Researcher: This site asks a binder to cover a small hydrophobic patch on the target's strands while satisfying the charged side chains and exposed backbone of the loops beside it. The target is acyl-coenzyme A thioesterase THEM4 from Stecheria intestinalis: MLNYDHDLICGVKNPIGLKIPISARNGEASCEWTVTENFVGYDTILHGGIIASILDNLMIFACRSQMELDLVTANLNVNYRHFAHVGDHLSGFGRMVSNEPGSRKVFAEAKLYCDNTLIAEASGINVIVYPK

The starting binder is a nanobody: QVQLQESGGGSVQAGGSLRLSCVASGSISGIDIYDWYRQAPGKQRELVAGINSDGNTAYGDFVKGRFTISRDNAKNTVYLQMDSLKPEDTAVYYCAAARISDDFGDPAYWGHGTQVTVSS

Here is the predicted structure of the unmutated complex.
């Protein structure tokens, strides 16, 4: 299995990472994070690239929890709906959508909320890889 | 066109061994990945083992170290050594091949399959 200890989002050993714990089971993943000032794009607004990275992590771990194989992101599509700001408490959810038997493609989606407000949502394709 | 021909299937008692072979022919230049899949009656096709051009491998969780995939590039052949066989391993075993640059490396070519039957 691939090692995520230094992952930008969830890696506990990444000295500049967010260190967001990701819970994943049965093709679903979740996380919570309070936005800190080190990850703004401008003013107090959370960087869109960090949002995308959180959504990507959720999708990877959701798929990994169901497939029990290593995957990498091959396609990531993000729609940004509302800004998130420093101090906002975010809740993220990811899920594996489908994998056709005999295919290395695994489709997934994820959403990121602040309370009841949808901040962003993603869909993507993860591909099964053969690690060393 | 790429053709894949499996061989080596058959009947064995539980605890026995079989070695499957898959010979690739045709336009095989650029094939990056060879896989073995299996399908038991009433079940979905599932990955057994895969090997890429770098020799890196992956195995389905149910394999638990009992099977070994390997390849002989000089013979354009991929092998599946199956040891400690169980009745649950009874299935048709399919060889598959892919180019990493096409359709995210999805298998594009499939053999006709070889039957493996494991009796208790």
């Amino acid at each position: 299995m691939l090692n995520y200890d230094h992952d930008l989002i969830c890696g506990v050993k990444n000295p500049i990472g967010l260190k967001i714990p990701i819970s994943a089971r049965n093709g679903e993943a979740s996380c919570e994070w309070t936005v800190t000032e080190n990850f703004v794009g401008y003013d107090t607004i959370l960087h869109g690239g960090i949002i995308a990275s959180i959504l990507d992590n959720l999708m990877i771990f959701a798929c990994r929890s169901q497939m029990e194989l290593d995957l990498v992101t091959a396609n990531l599509n993000v729609n940004y709906r509302h800004f998130a700001h420093v101090g906002d408490h975010l809740s993220g959810f990811g899920r594996m959508v489908s994998n056709e038997p005999g295919s290395r493609k695994v489709f997934a989606e994820a959403k990121l909320y602040c309370d009841n407000t949808l901040i962003a949502e993603a869909s993507g394709i993860n591909v099964i890889v053969y690690p060393k | 066109q790429v053709q894949l021909q499996e061989s080596g299937g058959g009947s064995v008692q539980a605890g026995g061994s079989l070695r499957l072979s898959c010979v690739a022919s045709g336009s095989i230049s650029g094939i990056d990945i060879y896989d073995w899949y299996r399908q038991a009656p009433g079940k979905q096709r599932e990955l057994v083992a895969g090997i890429n051009s770098d020799g890196n491998t992956a195995y389905g969780d149910f394999v638990k170290g009992r099977f070994t995939i390997s390849r002989d590039n000089a013979k354009n052949t991929v092998y599946l050594q199956m040891d400690s066989l169980k009745p649950e391993d009874t299935a048709v075993y399919y060889c598959a091949a892919a180019r990493i640059s096409d359709d995210f490396g999805d298998p594009a070519y499939w053999g006709h399959g070889t039957q493996v039957t494991v009796s208790s």

How do the two meet?

Modeller: Every structure and binding effect here comes from computation, not from measurement. Numbering is sequential along each chain, without an antibody scheme.

In the binder's CDR3 loop, F104 rests against target A74, K105, I125 and V127, while binder D103 and D106 form salt bridges with target K105. In CDR1, I33 lies against target R104 and Y130, and binder D35 hydrogen bonds to that tyrosine. CDR2 meets the target's tail, Y130 to K132, and the framework touches target P101 and G102. Each candidate makes swaps in the reference, the best binder so far, and is compared with it.

Researcher: What does I51→N + N52→G + T57→I do in CDR2?

Modeller: Predicted binding is far weaker, so the starting design remains the reference. All three original residues only graze the target's tail, and the candidate cannot be placed reliably, so contacts explain little. Losing a hydrophobic side chain and adding a flexible glycine may unsettle the loop.

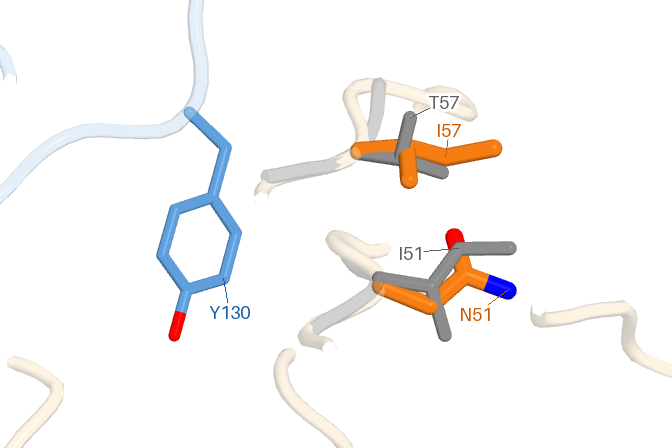
T57→I and I51→N laid onto the reference pose near target Y130, with old side chains gray, new ones orange and target residues blue. Only one of the repeated predictions is pictured each time, with dashes for its possible hydrogen bonds; the discussion ignores those that don't recur across predictions.

Researcher: And N52→T + G105→S + D106→Y, across CDR2 and CDR3?

Modeller: That is predicted to impair binding severely. Binder G105 had a backbone hydrogen bond to target R104, and binder D106 engaged target S103, R104 and K105. No dependable pose emerges. Tyrosine cannot keep the salt bridge, and the added bulk may crowd the target's loop.

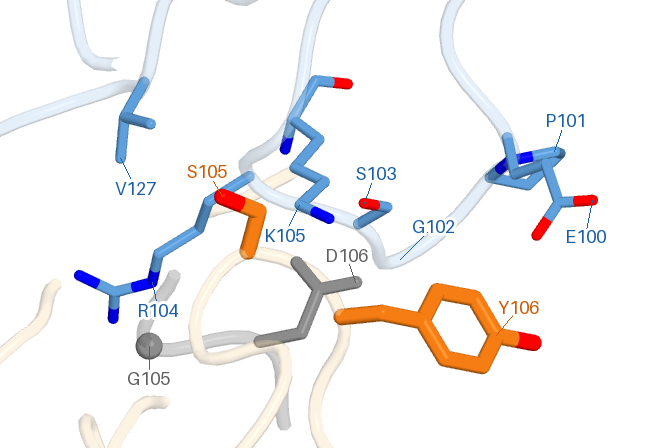
D106→Y and G105→S beside the target's E100 to K105 stretch and V127.

Researcher: What about N56→P alone, in CDR2?

Modeller: The predicted effect is negative, and the reference stays. Asparagine lay against target Y130, P131 and K132, whereas proline keeps Y130 and K132 but loses P131. In this setting it seems to cover the tail less well.

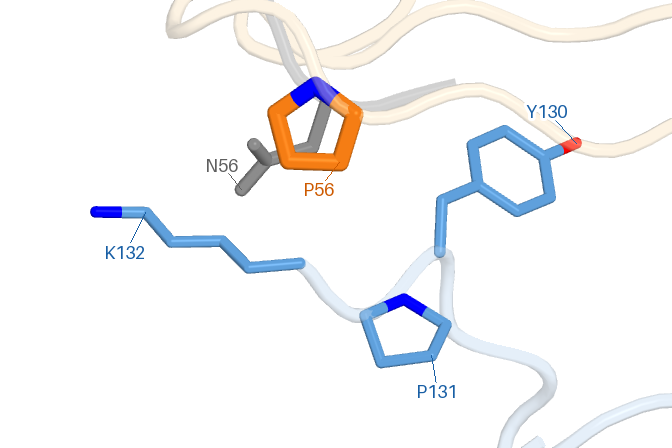
N56→P beside target Y130, P131 and K132.

Researcher: How does N56→P + Y59→Q + D106→S fare?

Modeller: Predicted binding is far stronger, and this becomes the reference. In CDR2, P56 touches target K132, and binder Q59 rests on target P131, where tyrosine had only brushed target L69. In CDR3, S106 gives up the aspartate's hydrogen bonds and salt bridge and scarcely meets the target.

Meanwhile, framework Y37 gains a hydrogen bond to the backbone of target S103, and binder R45 pairs backbone to backbone with target G102. Binder A58 leaves target Y130, but binder D61 no longer sits near the like charge of target E68. The binder appears to settle differently. Since proline alone was unfavorable, the gain probably needs one or both of the other swaps.

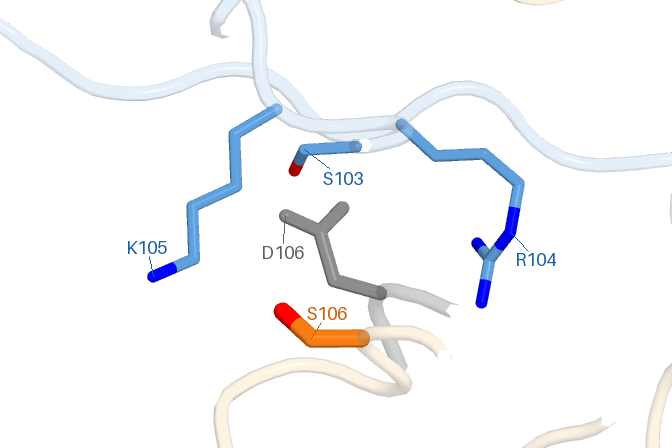
D106→S beside target S103, R104 and K105.

Researcher: From there, what about G50→D + I51→R + F104→Y?

Modeller: By the model, it is far less likely to bind, and it has no trustworthy pose. Binder G50 and I51 only skimmed target Y130, while binder F104 covered target A74, K105 and V127. New charges may disturb the base of CDR2, and a hydroxyl may suit the hydrophobic patch poorly.

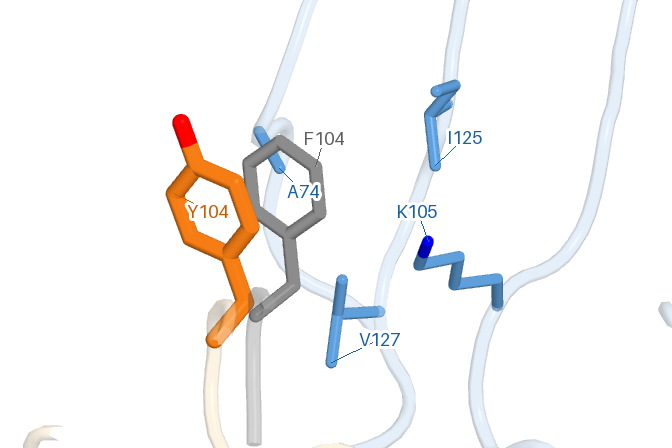
F104→Y laid onto the reference pose among target A74, K105, I125 and V127.

Researcher: And P56→E + D103→G + F104→Y?

Modeller: The predicted effect is strongly negative. Binder P56 touched target K132, and binder D103 paired with target K105, which glycine cannot do. With the new placement uncertain, I cannot separate that loss from the tyrosine or from greater loop flexibility.

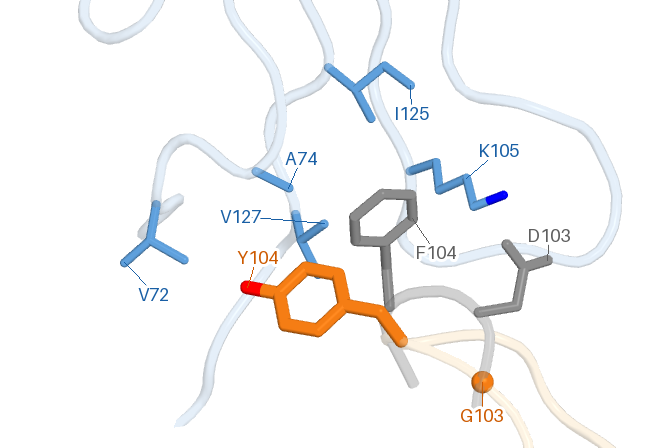
F104→Y and D103→G laid onto the reference pose near target V72, A74, K105, I125 and V127.

Researcher: What happens with N52→D + P56→R + F104→L?

Modeller: Predicted binding falls sharply, leaving no reliable arrangement. In this reference, binder N52 hydrogen bonds to the backbone of target Y130 and P131. Aspartate lacks its side-chain donor, arginine could repel target K132, and leucine offers less surface than phenylalanine. Any of these might contribute.

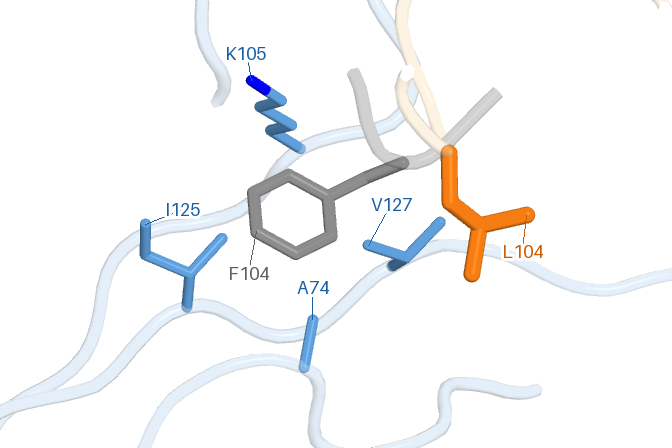
F104→L among target A74, K105, I125 and V127.

Researcher: And F104→W by itself?

Modeller: It is predicted to improve binding and is carried into the reference. Phenylalanine touched target A74, K105 and V127, while tryptophan touches target V72, A74 and V127. The larger ring plausibly covers more of the nonpolar strand surface. Next door, binder G105 trades its earlier bond to target R104 for a backbone-to-backbone one and also bonds to target S103.

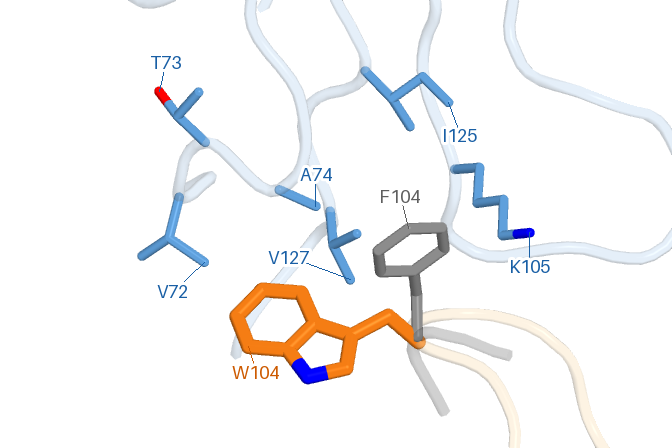
F104→W among target V72, T73, A74, K105, I125 and V127.

Researcher: What does D35→I do in CDR1?

Modeller: It makes predicted binding far weaker. The aspartate forms a salt bridge with target R104 and a hydrogen bond with target Y130. Isoleucine can supply neither, and the candidate finds no convincing pose. As a lone swap, this points directly to the importance of that polar anchor.

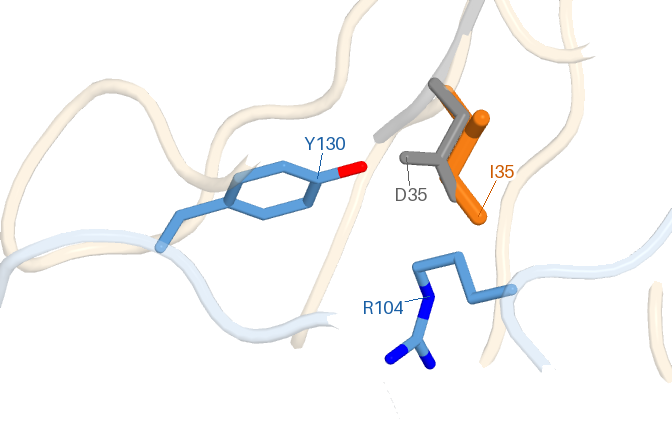
D35→I laid onto the reference pose beside target R104 and Y130.

Researcher: How about D35→N + P56→I + G105→D?

Modeller: This is predicted to impair binding greatly, and its placement is unresolved. Asparagine removes the charge facing target R104, isoleucine replaces a proline lying against target P131 and K132, and aspartate adds a side chain where binder G105 bonds to the target's loop. Lost charge and crowding are both plausible causes.

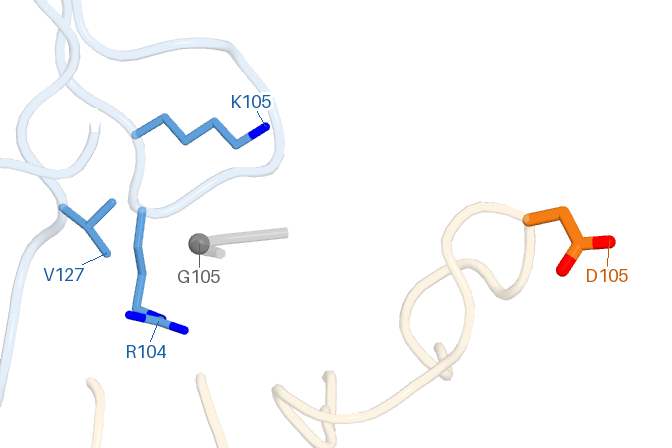
G105→D laid onto the reference pose near target R104, K105 and V127.

Researcher: And P56→L + D103→W + W104→Y?

Modeller: The model makes it much less likely to bind. The swaps replace the proline on the target's tail, remove the salt bridge to target K105 and shrink the ring over target V72, A74 and V127. There is no firm pose to show which matters most.

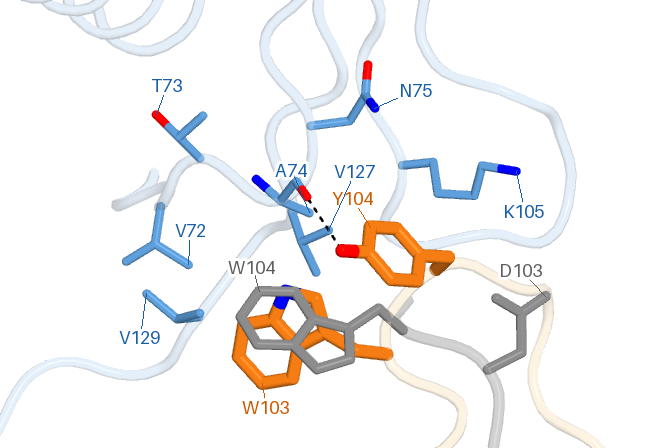
W104→Y and D103→W near target V72, A74, K105 and V127.

Researcher: What of I51→T + P56→S + S106→T?

Modeller: The predicted effect is large and negative, with no settled complex. Binder I51 and S106 had only glancing contacts, while binder P56 lay against target P131 and K132. CDR2 may lose its shape without the isoleucine and proline, though the contacts do not establish that.

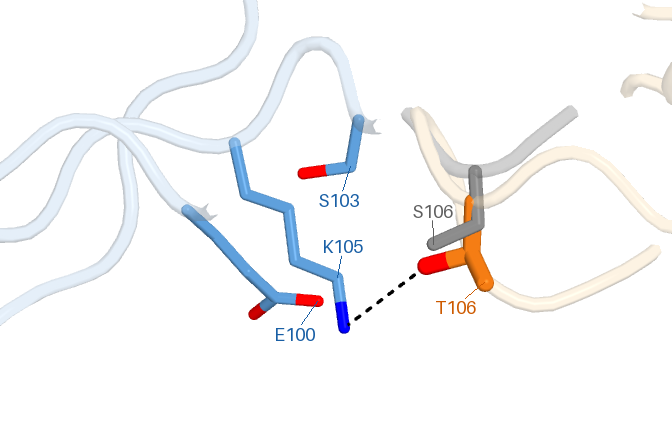
S106→T near target E100, S103 and K105.

Researcher: What does N52→H do alone?

Modeller: Predicted binding is about the same, so the reference keeps N52. Asparagine bonded to the backbone of target Y130 and P131 and touched K132. Histidine keeps the Y130 bond and K132 contact and leans on Y130, while binder W104 loses target A74. The gains and losses appear to balance.

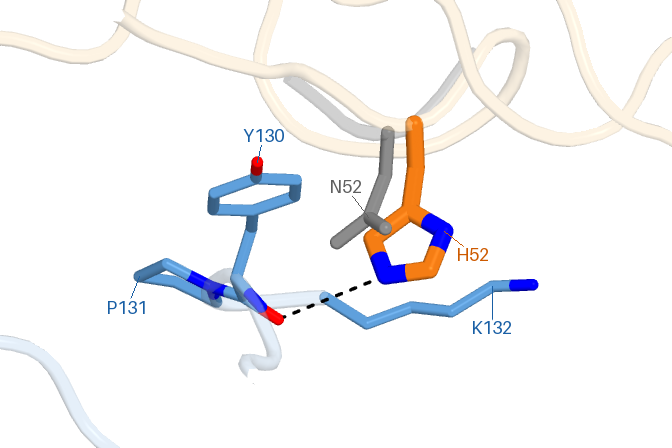
N52→H beside target Y130, P131 and K132.

Researcher: And G55→Y + Q59→L + W104→M?

Modeller: Predicted binding is much weaker. Tyrosine reaches target K132, which glycine hardly met, but binder N52 and P56 lose their contacts with that lysine, and binder D54 loses its salt bridge to it. Leucine drops the glutamine's contact with target P131. Methionine touches target A74, K105 and I125, leaving V72 and V127. Both the tail and the patch seem less well held.

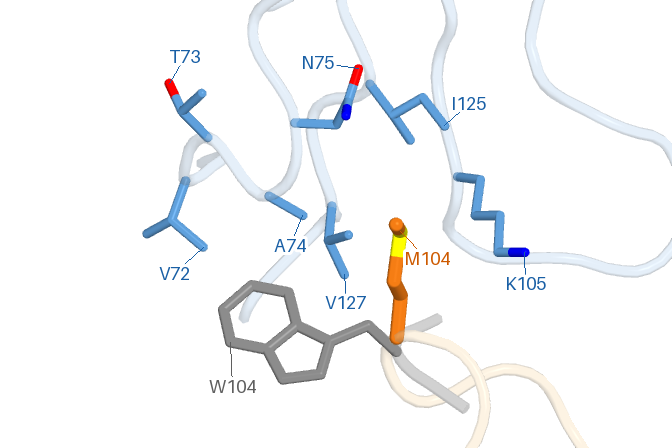
W104→M among target V72, A74, K105, I125 and V127.

Researcher: How does D103→N fare in CDR3?

Modeller: The predicted effect is neutral, and D103 stays. The salt bridge to target K105 becomes a hydrogen bond, binder W104 loses target V72, and binder G105 returns to its earlier bond with target R104. A polar partner for the lysine seems sufficient, even uncharged.

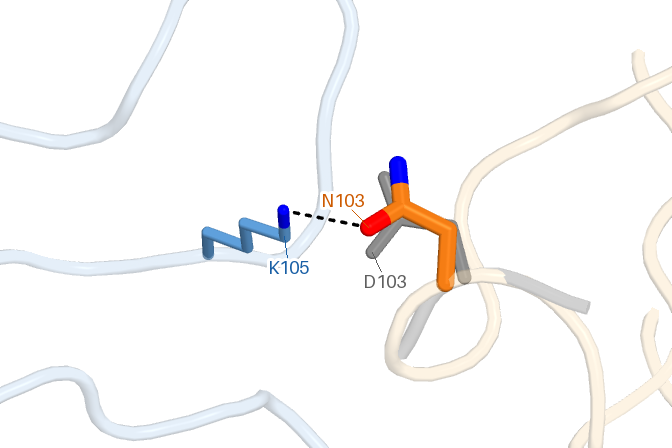
D103→N beside target K105.

Researcher: What about G50→A + D54→E + S106→T?

Modeller: By the model, binding becomes far less likely. Binder D54 paired with target K132, while the other two residues barely reached the target. Each swap adds just one carbon, and glutamate keeps the charge, so tight geometry may be the issue. Without a credible pose, that remains a guess.

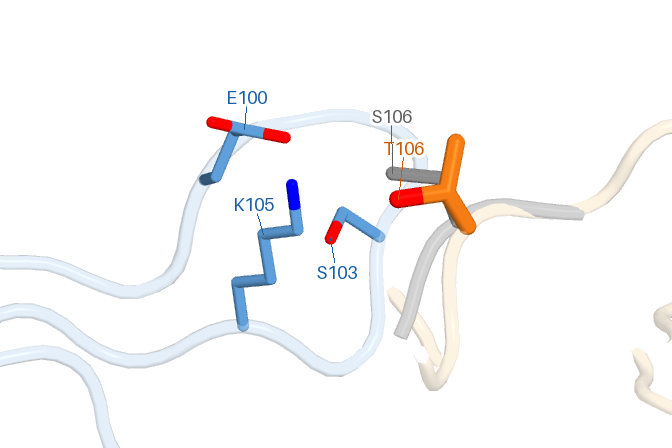
S106→T laid onto the reference pose near target E100, S103 and K105.

Researcher: And P56→Y + G105→E + P107→N?

Modeller: Those swaps are predicted to impair binding heavily, and no clear docking results. Binder P56 sat on the target's tail, binder G105 bonded to target S103 and R104, and binder P107 grazed target G102 and S103. Removing both prolines may loosen the loops, while glutamate may obstruct the backbone pairing.

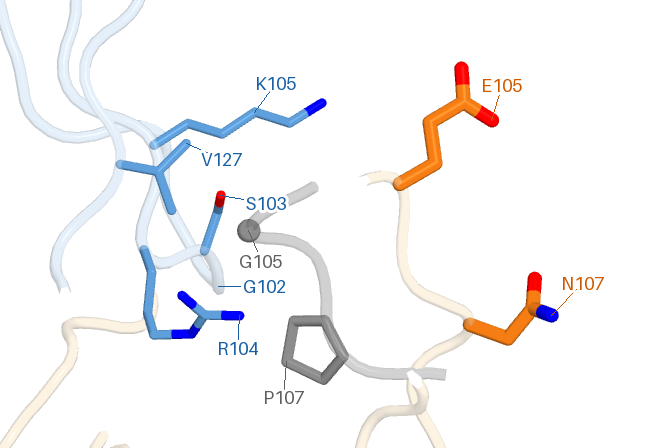
G105→E and P107→N laid onto the reference pose near target G102 to K105 and V127.

Researcher: What does I33→D + D54→E + G105→V do?

Modeller: Its predicted effect is strongly negative, and the pose is uncertain. Aspartate replaces the nonpolar surface that met target R104 and Y130, glutamate lengthens the partner of target K132, and valine puts a branched side chain at the backbone pairing. None can be blamed alone.

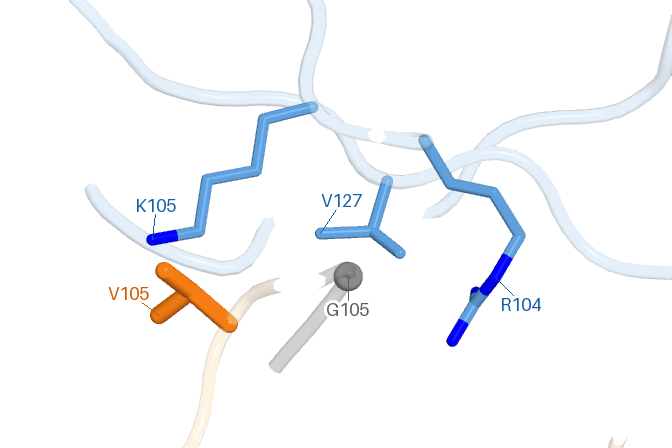
G105→V laid onto the reference pose near target R104, K105 and V127.

Researcher: Which design comes out best overall?

Modeller: The one carrying N56→P + Y59→Q + F104→W + D106→S, with a confidently modelled interface and far stronger predicted binding than the start. Its sequence is: QVQLQESGGGSVQAGGSLRLSCVASGSISGIDIYDWYRQAPGKQRELVAGINSDGPTAQGDFVKGRFTISRDNAKNTVYLQMDSLKPEDTAVYYCAAARISDDWGSPAYWGHGTQVTVSS

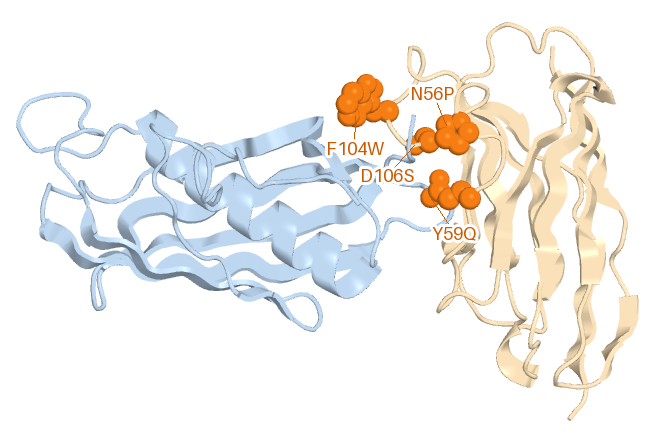
The whole final complex, with the target pale blue, the binder pale orange and side chains that differ from the start as orange spheres.

Researcher: So what does this target want from a binder?

Modeller: The predictions favor a large aromatic, tryptophan, at binder position 104 over target V72, A74 and V127, and aspartate at binder position 35 against target R104 and Y130. Single swaps support both. They also suggest some freedom among hydrogen-bonding residues: asparagine or histidine at binder 52, and aspartate or asparagine at binder 103.

Combined swaps give less certain guidance. They favor glycine at binder 105 for close backbone pairing, a small serine at 106, and nonpolar I33. Binder D54, P56 and Q59 hold the target's tail, although the proline is favored only alongside Q59 and S106. Framework Y37, Q44, R45 and W110 line the target's P101 to S103 loop in the model, but no swap tests them.

The predictions argue against a hydrophobic replacement for binder D35 and, more tentatively, against any side chain at binder 105, smaller residues at 104, and changes at 50 and 51, where even residues that hardly touch the target may support the loop that does.